Researcher: The target is a bacterial LAGLIDADG homing endonuclease domain-containing protein: MTLGSFVRKRKYLFWSTKNYDGLSKEAVVEGILNYGDMNDVRELISLLGIQVVAKIFHEQTNRPRINYRPEVKNYFQLYFQKYA

The starting nanobody, numbered sequentially, is: QVQLQESGGGLVQAGGSLRLSCAASGRTISTFTMGWYRQAPGKEREFVATILPKGMKDYADSVKGRFTISRDNAKNTVYLQMNSLKPEDTAVYYCAALDEAGDLFLLPRPSSWDYWGQGTQVTVSS

Modelled complex:
């Protein structure tokens, strides 16, 4: 499964783009962790690997402005601390 | 320490609905991962549904589209709305809780959970 095919199965999460194959890993991670269901997160981790997802998440949350809701940030900080 | 008490079970005809409740006491469950399991006589305890603190949900394939898990943090309670019930849904239903982020790939395993309720019987007649 490619990143583009992963995104195309989930158009409802990425409705603001016309180029599904052009979404970066970073954009996909942000969308899935904020708005996906548990299976979406499992498939993302299976596709990219937990180390890649965790690295992207840490970079995204180590900024002055963070595009994660507080409860989502808190959950995945603990999750990746424990499992990544 | 968390105590979980299920309620709302009973006898219902096929095609009917029930709503199970799981009231928690001892601690607030707003940060807990919560789940529902069921066990038919002579079978192993089987995953039904889970809800994360952030509201993300998962369901067993056999119940997806018919059952809905939800939580009301103000009442410290988790619900399982069961619609379109079938005789094969007959089981004792258990509420479960985990005080932390659980391994998303292992959550369906009963061994992943720290706290269990006593169970409530659901019987679906044909």
């Amino acid at each position: 499964m490619t990143l583009g095919s992963f995104v195309r199965k989930r158009k409802y999460l990425f409705w603001s783009t016309k180029n599904y194959d052009g979404l970066s890993k970073e954009a996909v991670v942000e969308g899935i962790l904020n708005y996906g269901d548990m299976n979406d997160v499992r498939e993302l981790i299976s596709l990219l690997g937990i180390q890649v997802v965790a690295k992207i998440f840490h970079e995204q949350t180590n900024r002055p402005r963070i595009n994660y809701r507080p409860e989502v940030k808190n959950y995945f900080q603990l999750y990746f601390q424990k499992y990544a | 320490q968390v105590q979980l008490q299920e309620s709302g079970g009973g006898l219902v005809q096929a095609g009917g609905s029930l709503r199970l409740s799981c009231a928690a006491s001892g601690r607030t469950i707003s940060t807990f991962t919560m789940g529902w399991y069921r066990q038919a006589p002579g079978k192993e305890r089987e995953f039904v549904a889970t809800i994360l603190p952030k509201g993300m949900k998962d369901y067993a394939d056999s119940v997806k589209g018919r059952f809905t898990i939800s939580r009301d943090n103000a009442k410290n309670t988790v619900y399982l709305q069961m619609n379109s019930l079938k005789p094969e849904d007959t089981a004792v239903y258990y509420c479960a809780a985990l005080d932390e982020a659980g391994d998303l790939f292992l959550l369906p395993r009963p061994s992943s959970w720290d706290y269990w309720g006593q169970g409530t019987q659901v019987t679906v007649s044909s």

Every structure and binding effect discussed here is a computational prediction, not a measurement.

Binder F105, in CDR3, rests against target R42 and I45. Could F to Y at position 105 weaken the interaction?

Modeller: Yes, it likely weakens it greatly. No reliable pose emerges, but the added hydroxyl may be hard to bury beside target I45.

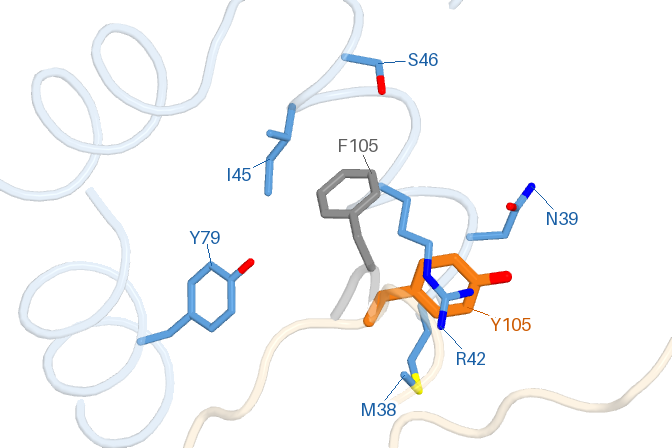
F to Y at position 105, overlaid on the earlier pose near target R42 and I45, with the old side chain gray, the new orange and target residues blue. The close-ups each come from a single predicted structure, whose polar contacts are dashed; the text goes by what most predictions agree on, which may be fewer bonds.

Researcher: Binder L52 touches target M38 and Y75; binder M56, target D37, M38 and V41; binder A101, target Y75, Y79 and Y83. Is complex formation favoured or disfavoured by combining L to I at position 52, M to L at 56 and A to I at 101?

Modeller: Favoured, in the prediction, and this becomes the baseline. Binder I101 adds target L78 and a backbone hydrogen bond to K82, while binder L56 loses target V41. Fuller hydrophobic packing may help, though no substitution earns individual credit.

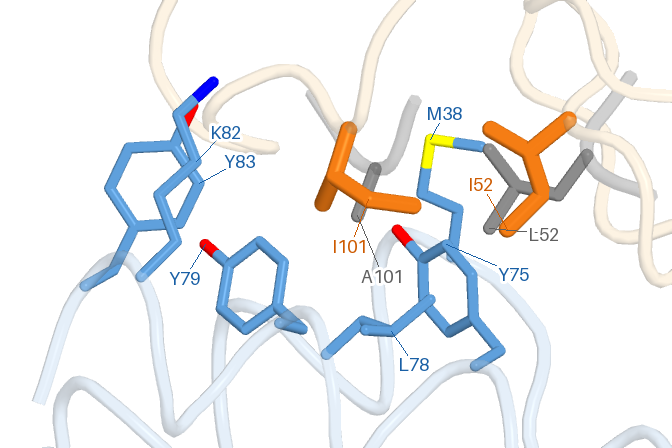
A to I at position 101 and L to I at 52, near target M38, Y75 and L78.

Researcher: Is binding worse or better with F to P at position 105, removing the ring from target R42 and I45?

Modeller: Predicted to be far worse, with no dependable pose. Proline probably sacrifices packing and constrains the loop.

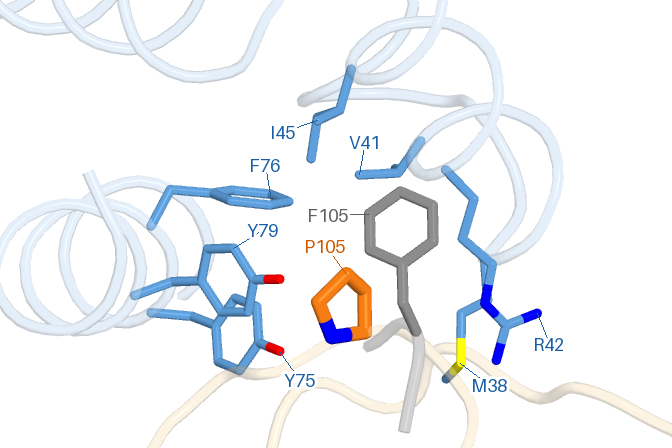
F to P at position 105, overlaid near target R42 and I45.

Researcher: Binder D103 touches target Y83 and makes a backbone hydrogen bond to it. Does D to K at position 103 undermine what the baseline does well?

Modeller: Yes, it severely undermines predicted binding. The pose is uncertain; a long, positive side chain may suit neither the loop nor nearby target K82.

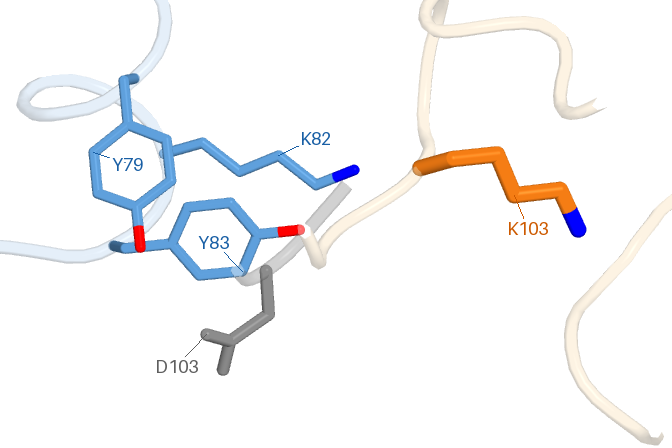
D to K at position 103, overlaid near target K82 and Y83.

Researcher: Would F to L at position 105, against target R42 and I45, likely compromise the binder's hold?

Modeller: Yes, a large loss is expected, with no convincing pose. Hydrophobicity alone seems insufficient without phenylalanine's broad, flat ring.

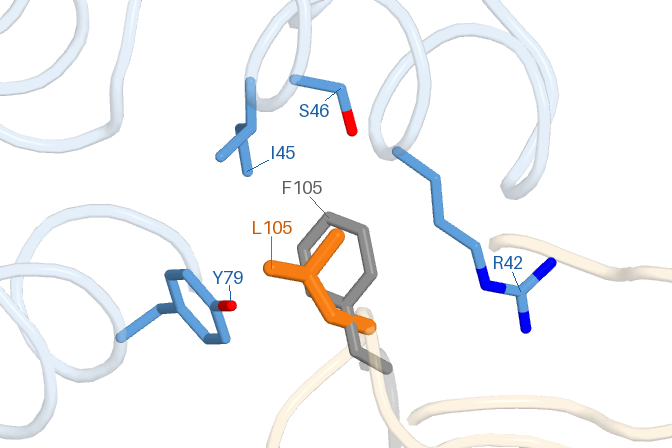
F to L at position 105, near target R42 and I45.

Researcher: Binder L104 sits against target M38, V41 and Y79, with backbone hydrogen bonds to R42 and Y79. Assess whether L to F at position 104 damages binding.

Modeller: It does; modelled binding suffers. The ring also reaches target R42, Y75 and F76, but binder I52 loses target M38. The extra bulk may disturb neighbouring packing.

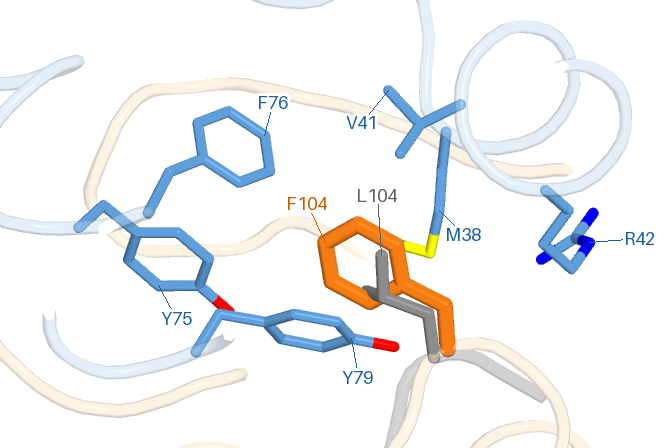
L to F at position 104, near target M38, Y75 and F76.

Researcher: Binder L56, in CDR2, meets target D37 and M38. Could L to V at position 56 weaken the interaction?

Modeller: Yes, sharp weakening is predicted, and placement becomes unreliable. Valine is probably too short for this patch.

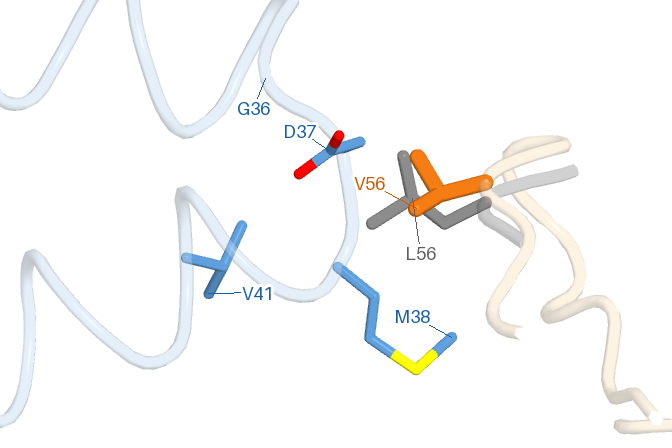
L to V at position 56, near target D37, M38 and V41.

Researcher: At that same contact, is complex formation favoured or disfavoured by L to M at position 56?

Modeller: Computed to be favoured, so the baseline takes methionine back. It regains target V41, probably through its longer, flexible reach. Target M38 loses binder I52 but gains binder L107 and a backbone-to-backbone hydrogen bond with binder K57.

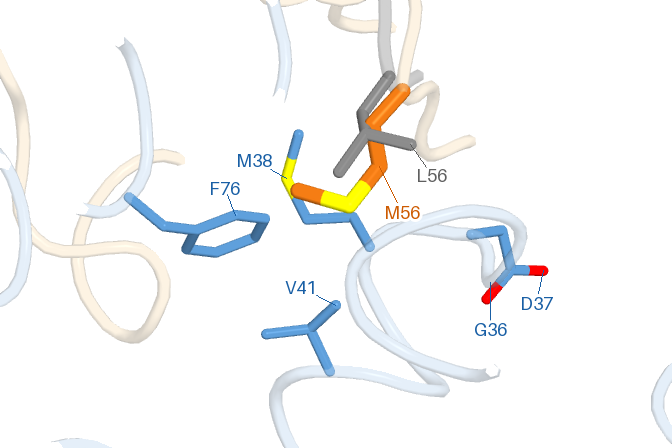
L to M at position 56, near target D37, M38 and V41.

Researcher: Does L to G at position 104, removing the side chain against target M38, V41 and Y79, undermine the baseline?

Modeller: Yes, predicted binding falls steeply, without a credible pose. Glycine presumably leaves a cavity and loosens the loop.

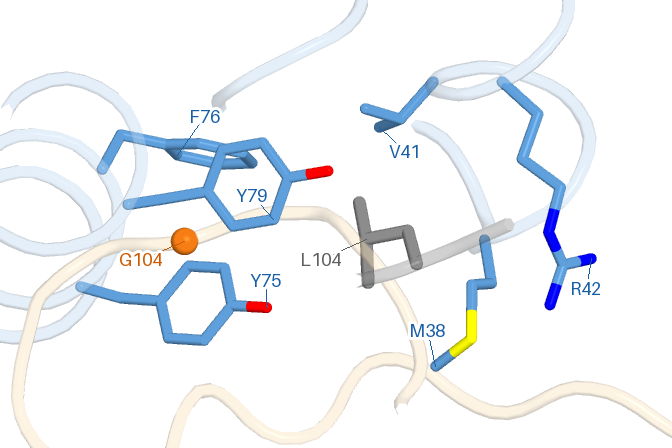
L to G at position 104, overlaid near target M38, V41 and Y79.

Researcher: Binder E100 forms a salt bridge with target K82, binder I101 lies against target Y75, L78 and Y79, and binder G102 grazes target Y75, Y79 and Y83. Would E to D at position 100, I to D at 101 and G to F at 102 together compromise the hold?

Modeller: Yes, badly, according to the prediction. No pose is trustworthy. Buried charge or crowding could contribute, but the effects cannot be separated.

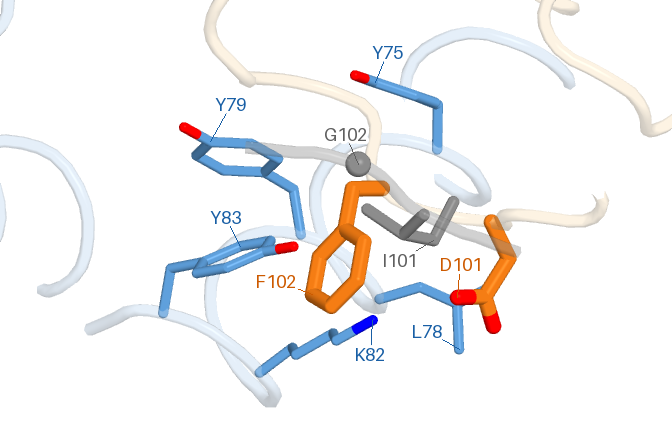
I to D at position 101 and G to F at 102, overlaid near target Y75, L78 and Y79.

Researcher: Binder G102 skims those tyrosines, binder D103 meets target Y83, and binder L107 touches target M38. Assess whether G to M at position 102, D to K at 103 and L to W at 107 damage binding.

Modeller: They do; predicted binding suffers heavily, leaving no settled pose. The lysine is already harmful alone, so the other substitutions cannot be judged.

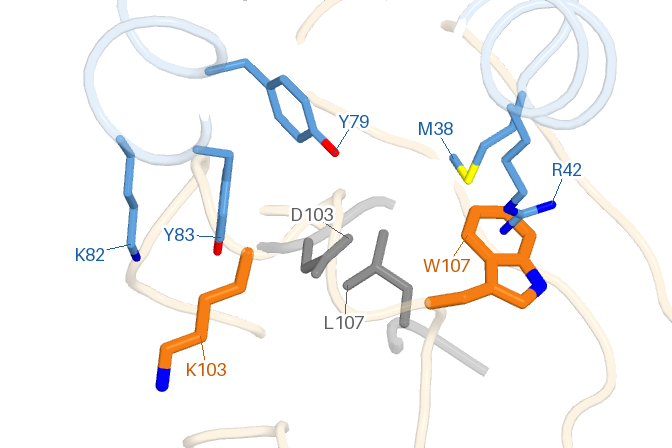
L to W at position 107 and D to K at 103, overlaid near target M38 and Y83.

Researcher: Could I to L at position 101, against target Y75, L78 and Y79, weaken the interaction?

Modeller: Yes, it is expected to. Those contacts persist, and binder D103 gains a hydrogen bond to target Y79, so the contacts do not explain the loss.

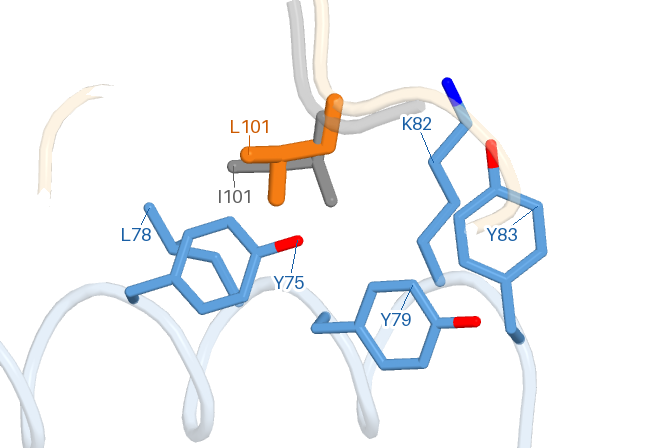
I to L at position 101, near target Y75, L78 and Y79.

Researcher: Binder D58 touches target M38 and forms a salt bridge with R42. Is complex formation favoured or disfavoured by D to M at position 58?

Modeller: Disfavoured, as modelled. Methionine lies against target M38, N39 and R42, but that packing apparently cannot replace the charge pair.

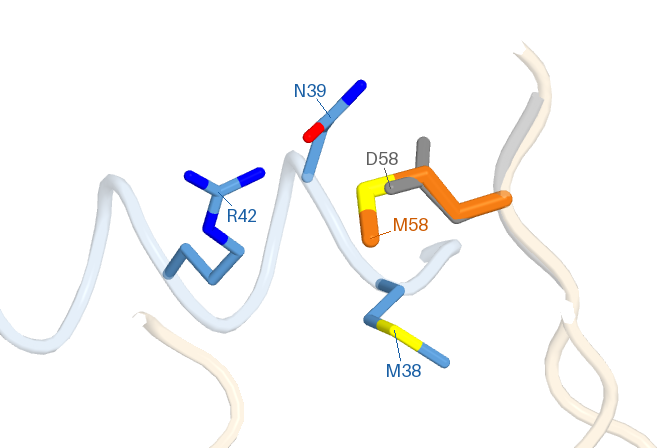
D to M at position 58, near target M38, N39 and R42.

Researcher: Binder K54 contacts target E71, V72, Y75 and F76, close to the positive R69. Is binding worse or better with K to F at position 54?

Modeller: Predicted to be better, giving a new baseline. Phenylalanine keeps the packing partners, while binder P53 gains target Y75 and binder M56 gains target F76. A neutral ring probably relieves repulsion and suits this largely hydrophobic patch.

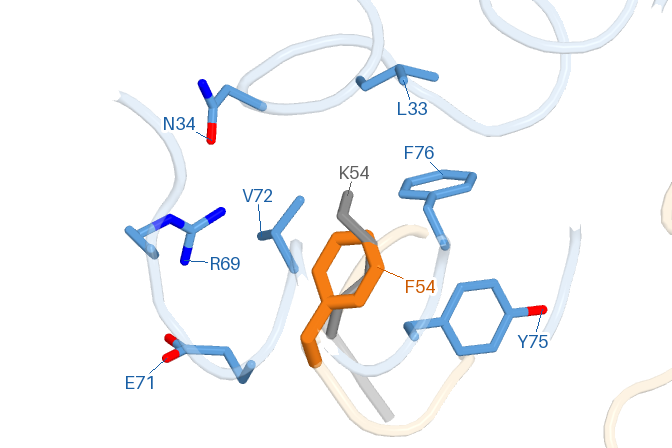
K to F at position 54, near target R69, V72, Y75 and F76.

Researcher: Binder F54 occupies that patch, binder E100 pairs with target K82, and binder L104 meets target M38, V41 and Y79. Do F to L at position 54, E to D at 100 and L to F at 104 undermine the baseline?

Modeller: Yes, computed binding drops greatly. Positions 54 and 100 keep their partners, but binder F104 loses target V41 and Y79. It plausibly contributes, being unfavourable alone.

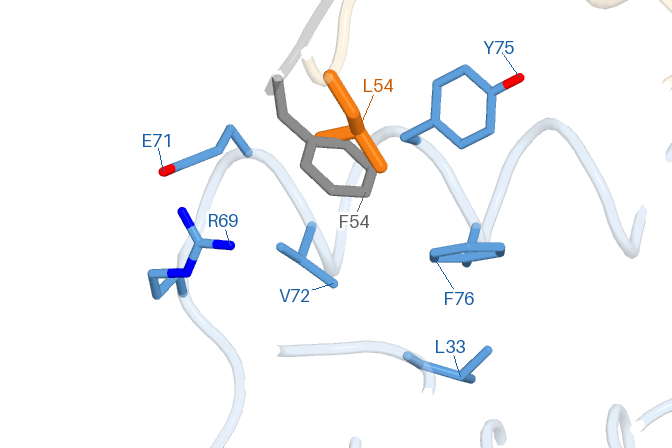
F to L at position 54, near target V72, Y75 and F76.

Researcher: Take binder E100 and L104 again, plus G102 beside the target tyrosines. Would E to D at position 100, G to Y at 102 and L to H at 104 compromise the hold?

Modeller: Yes, the expected hold is far weaker. The salt bridge survives, but binder H104 loses target V41 and Y79, and binder F105 loses target I45. Together, the substitutions seem to disrupt CDR3 packing.

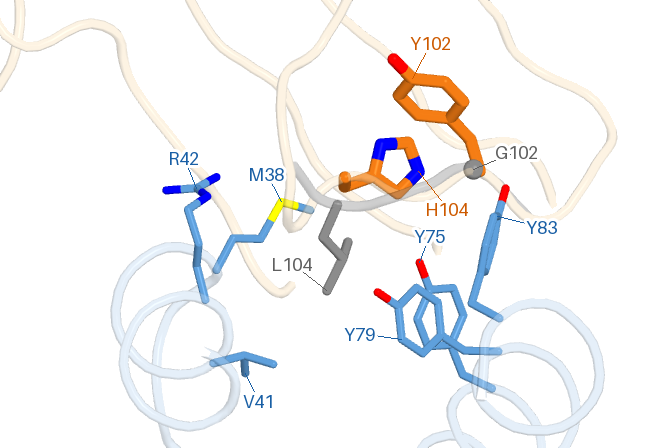
L to H at position 104 and G to Y at 102, near target M38, Y75 and Y79.

Researcher: Assess whether D to W at position 103, the contact with target Y83, damages binding.

Modeller: It does; modelled binding suffers greatly. Tryptophan meets target M38 and Y75 instead, and binder L104 loses its backbone hydrogen bonds, suggesting a displaced loop.

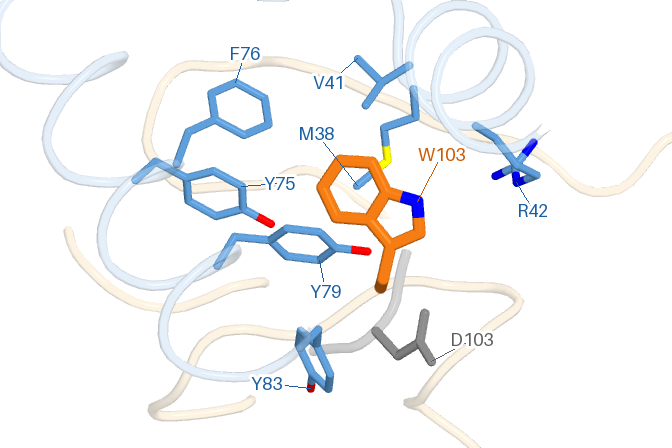
D to W at position 103, near target M38, Y75 and Y83.

Researcher: Could L to Y at position 104, against target M38, V41 and Y79, weaken the interaction?

Modeller: Yes, the predicted weakening is large. Tyrosine keeps target M38 and the backbone bond to R42 but loses V41 and Y79. This site probably fits leucine better than a ring.

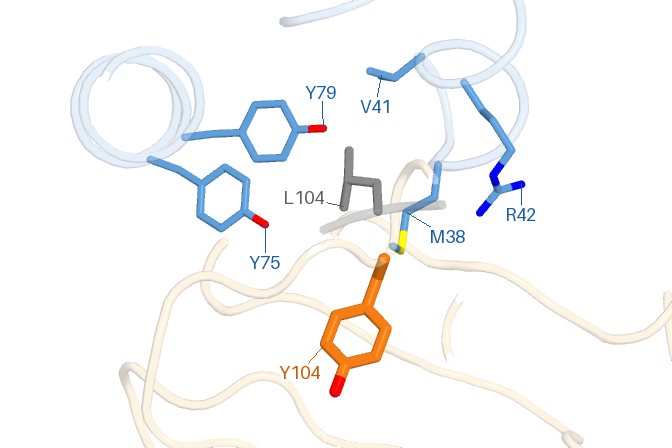
L to Y at position 104, near target M38, V41 and Y79.

Researcher: Is complex formation favoured or disfavoured by D to I at position 103, beside target Y83?

Modeller: Strongly disfavoured in the prediction. Isoleucine still touches target Y83 but loses the backbone hydrogen bond, and binder L104 loses its bond to target Y79. Aspartate may support the loop shape these bonds need.

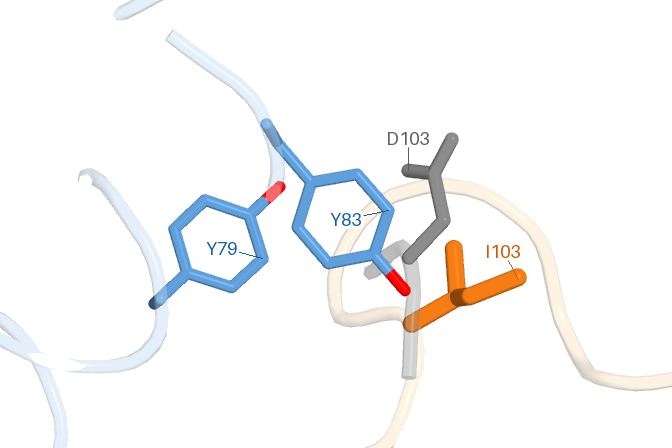
D to I at position 103, near target Y79 and Y83.

Researcher: Which design ranks highest overall?

Modeller: The one carrying L to I at position 52, K to F at 54 and A to I at 101, predicted to bind far better than the start: QVQLQESGGGLVQAGGSLRLSCAASGRTISTFTMGWYRQAPGKEREFVATIIPFGMKDYADSVKGRFTISRDNAKNTVYLQMNSLKPEDTAVYYCAALDEIGDLFLLPRPSSWDYWGQGTQVTVSS

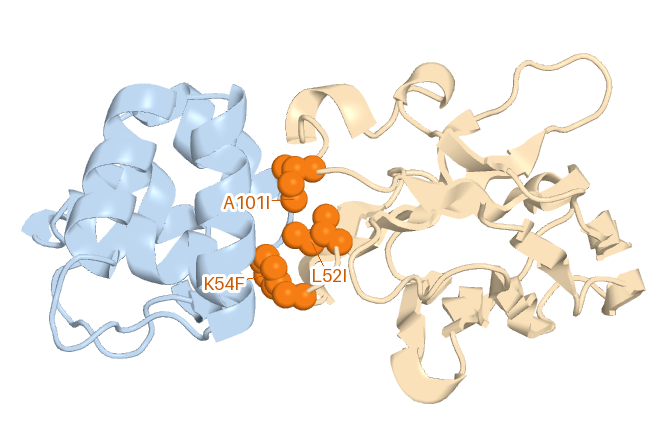
The whole final complex, with the target pale blue, the binder pale orange and side chains differing from the start as orange spheres.

Researcher: What does this target want from a binder?

Modeller: The predictions favour closely fitted hydrophobic side chains against two helical stretches of the target, M38 to I45 and E71 to Y83. In CDR2, that means phenylalanine rather than lysine at 54 and methionine's reach at 56, with binder D58 pairing with target R42. In CDR3, they favour isoleucine at 101, aspartate at 103, leucine at 104 and phenylalanine at 105, with the loop's backbone hydrogen bonds intact.

They argue against shortening 56, removing the acid at 58 or 103, and putting glycine or a ring at 104. Even close relatives, such as leucine at 101 or tyrosine at 105, lower predicted binding, so fit appears to matter more than added contacts.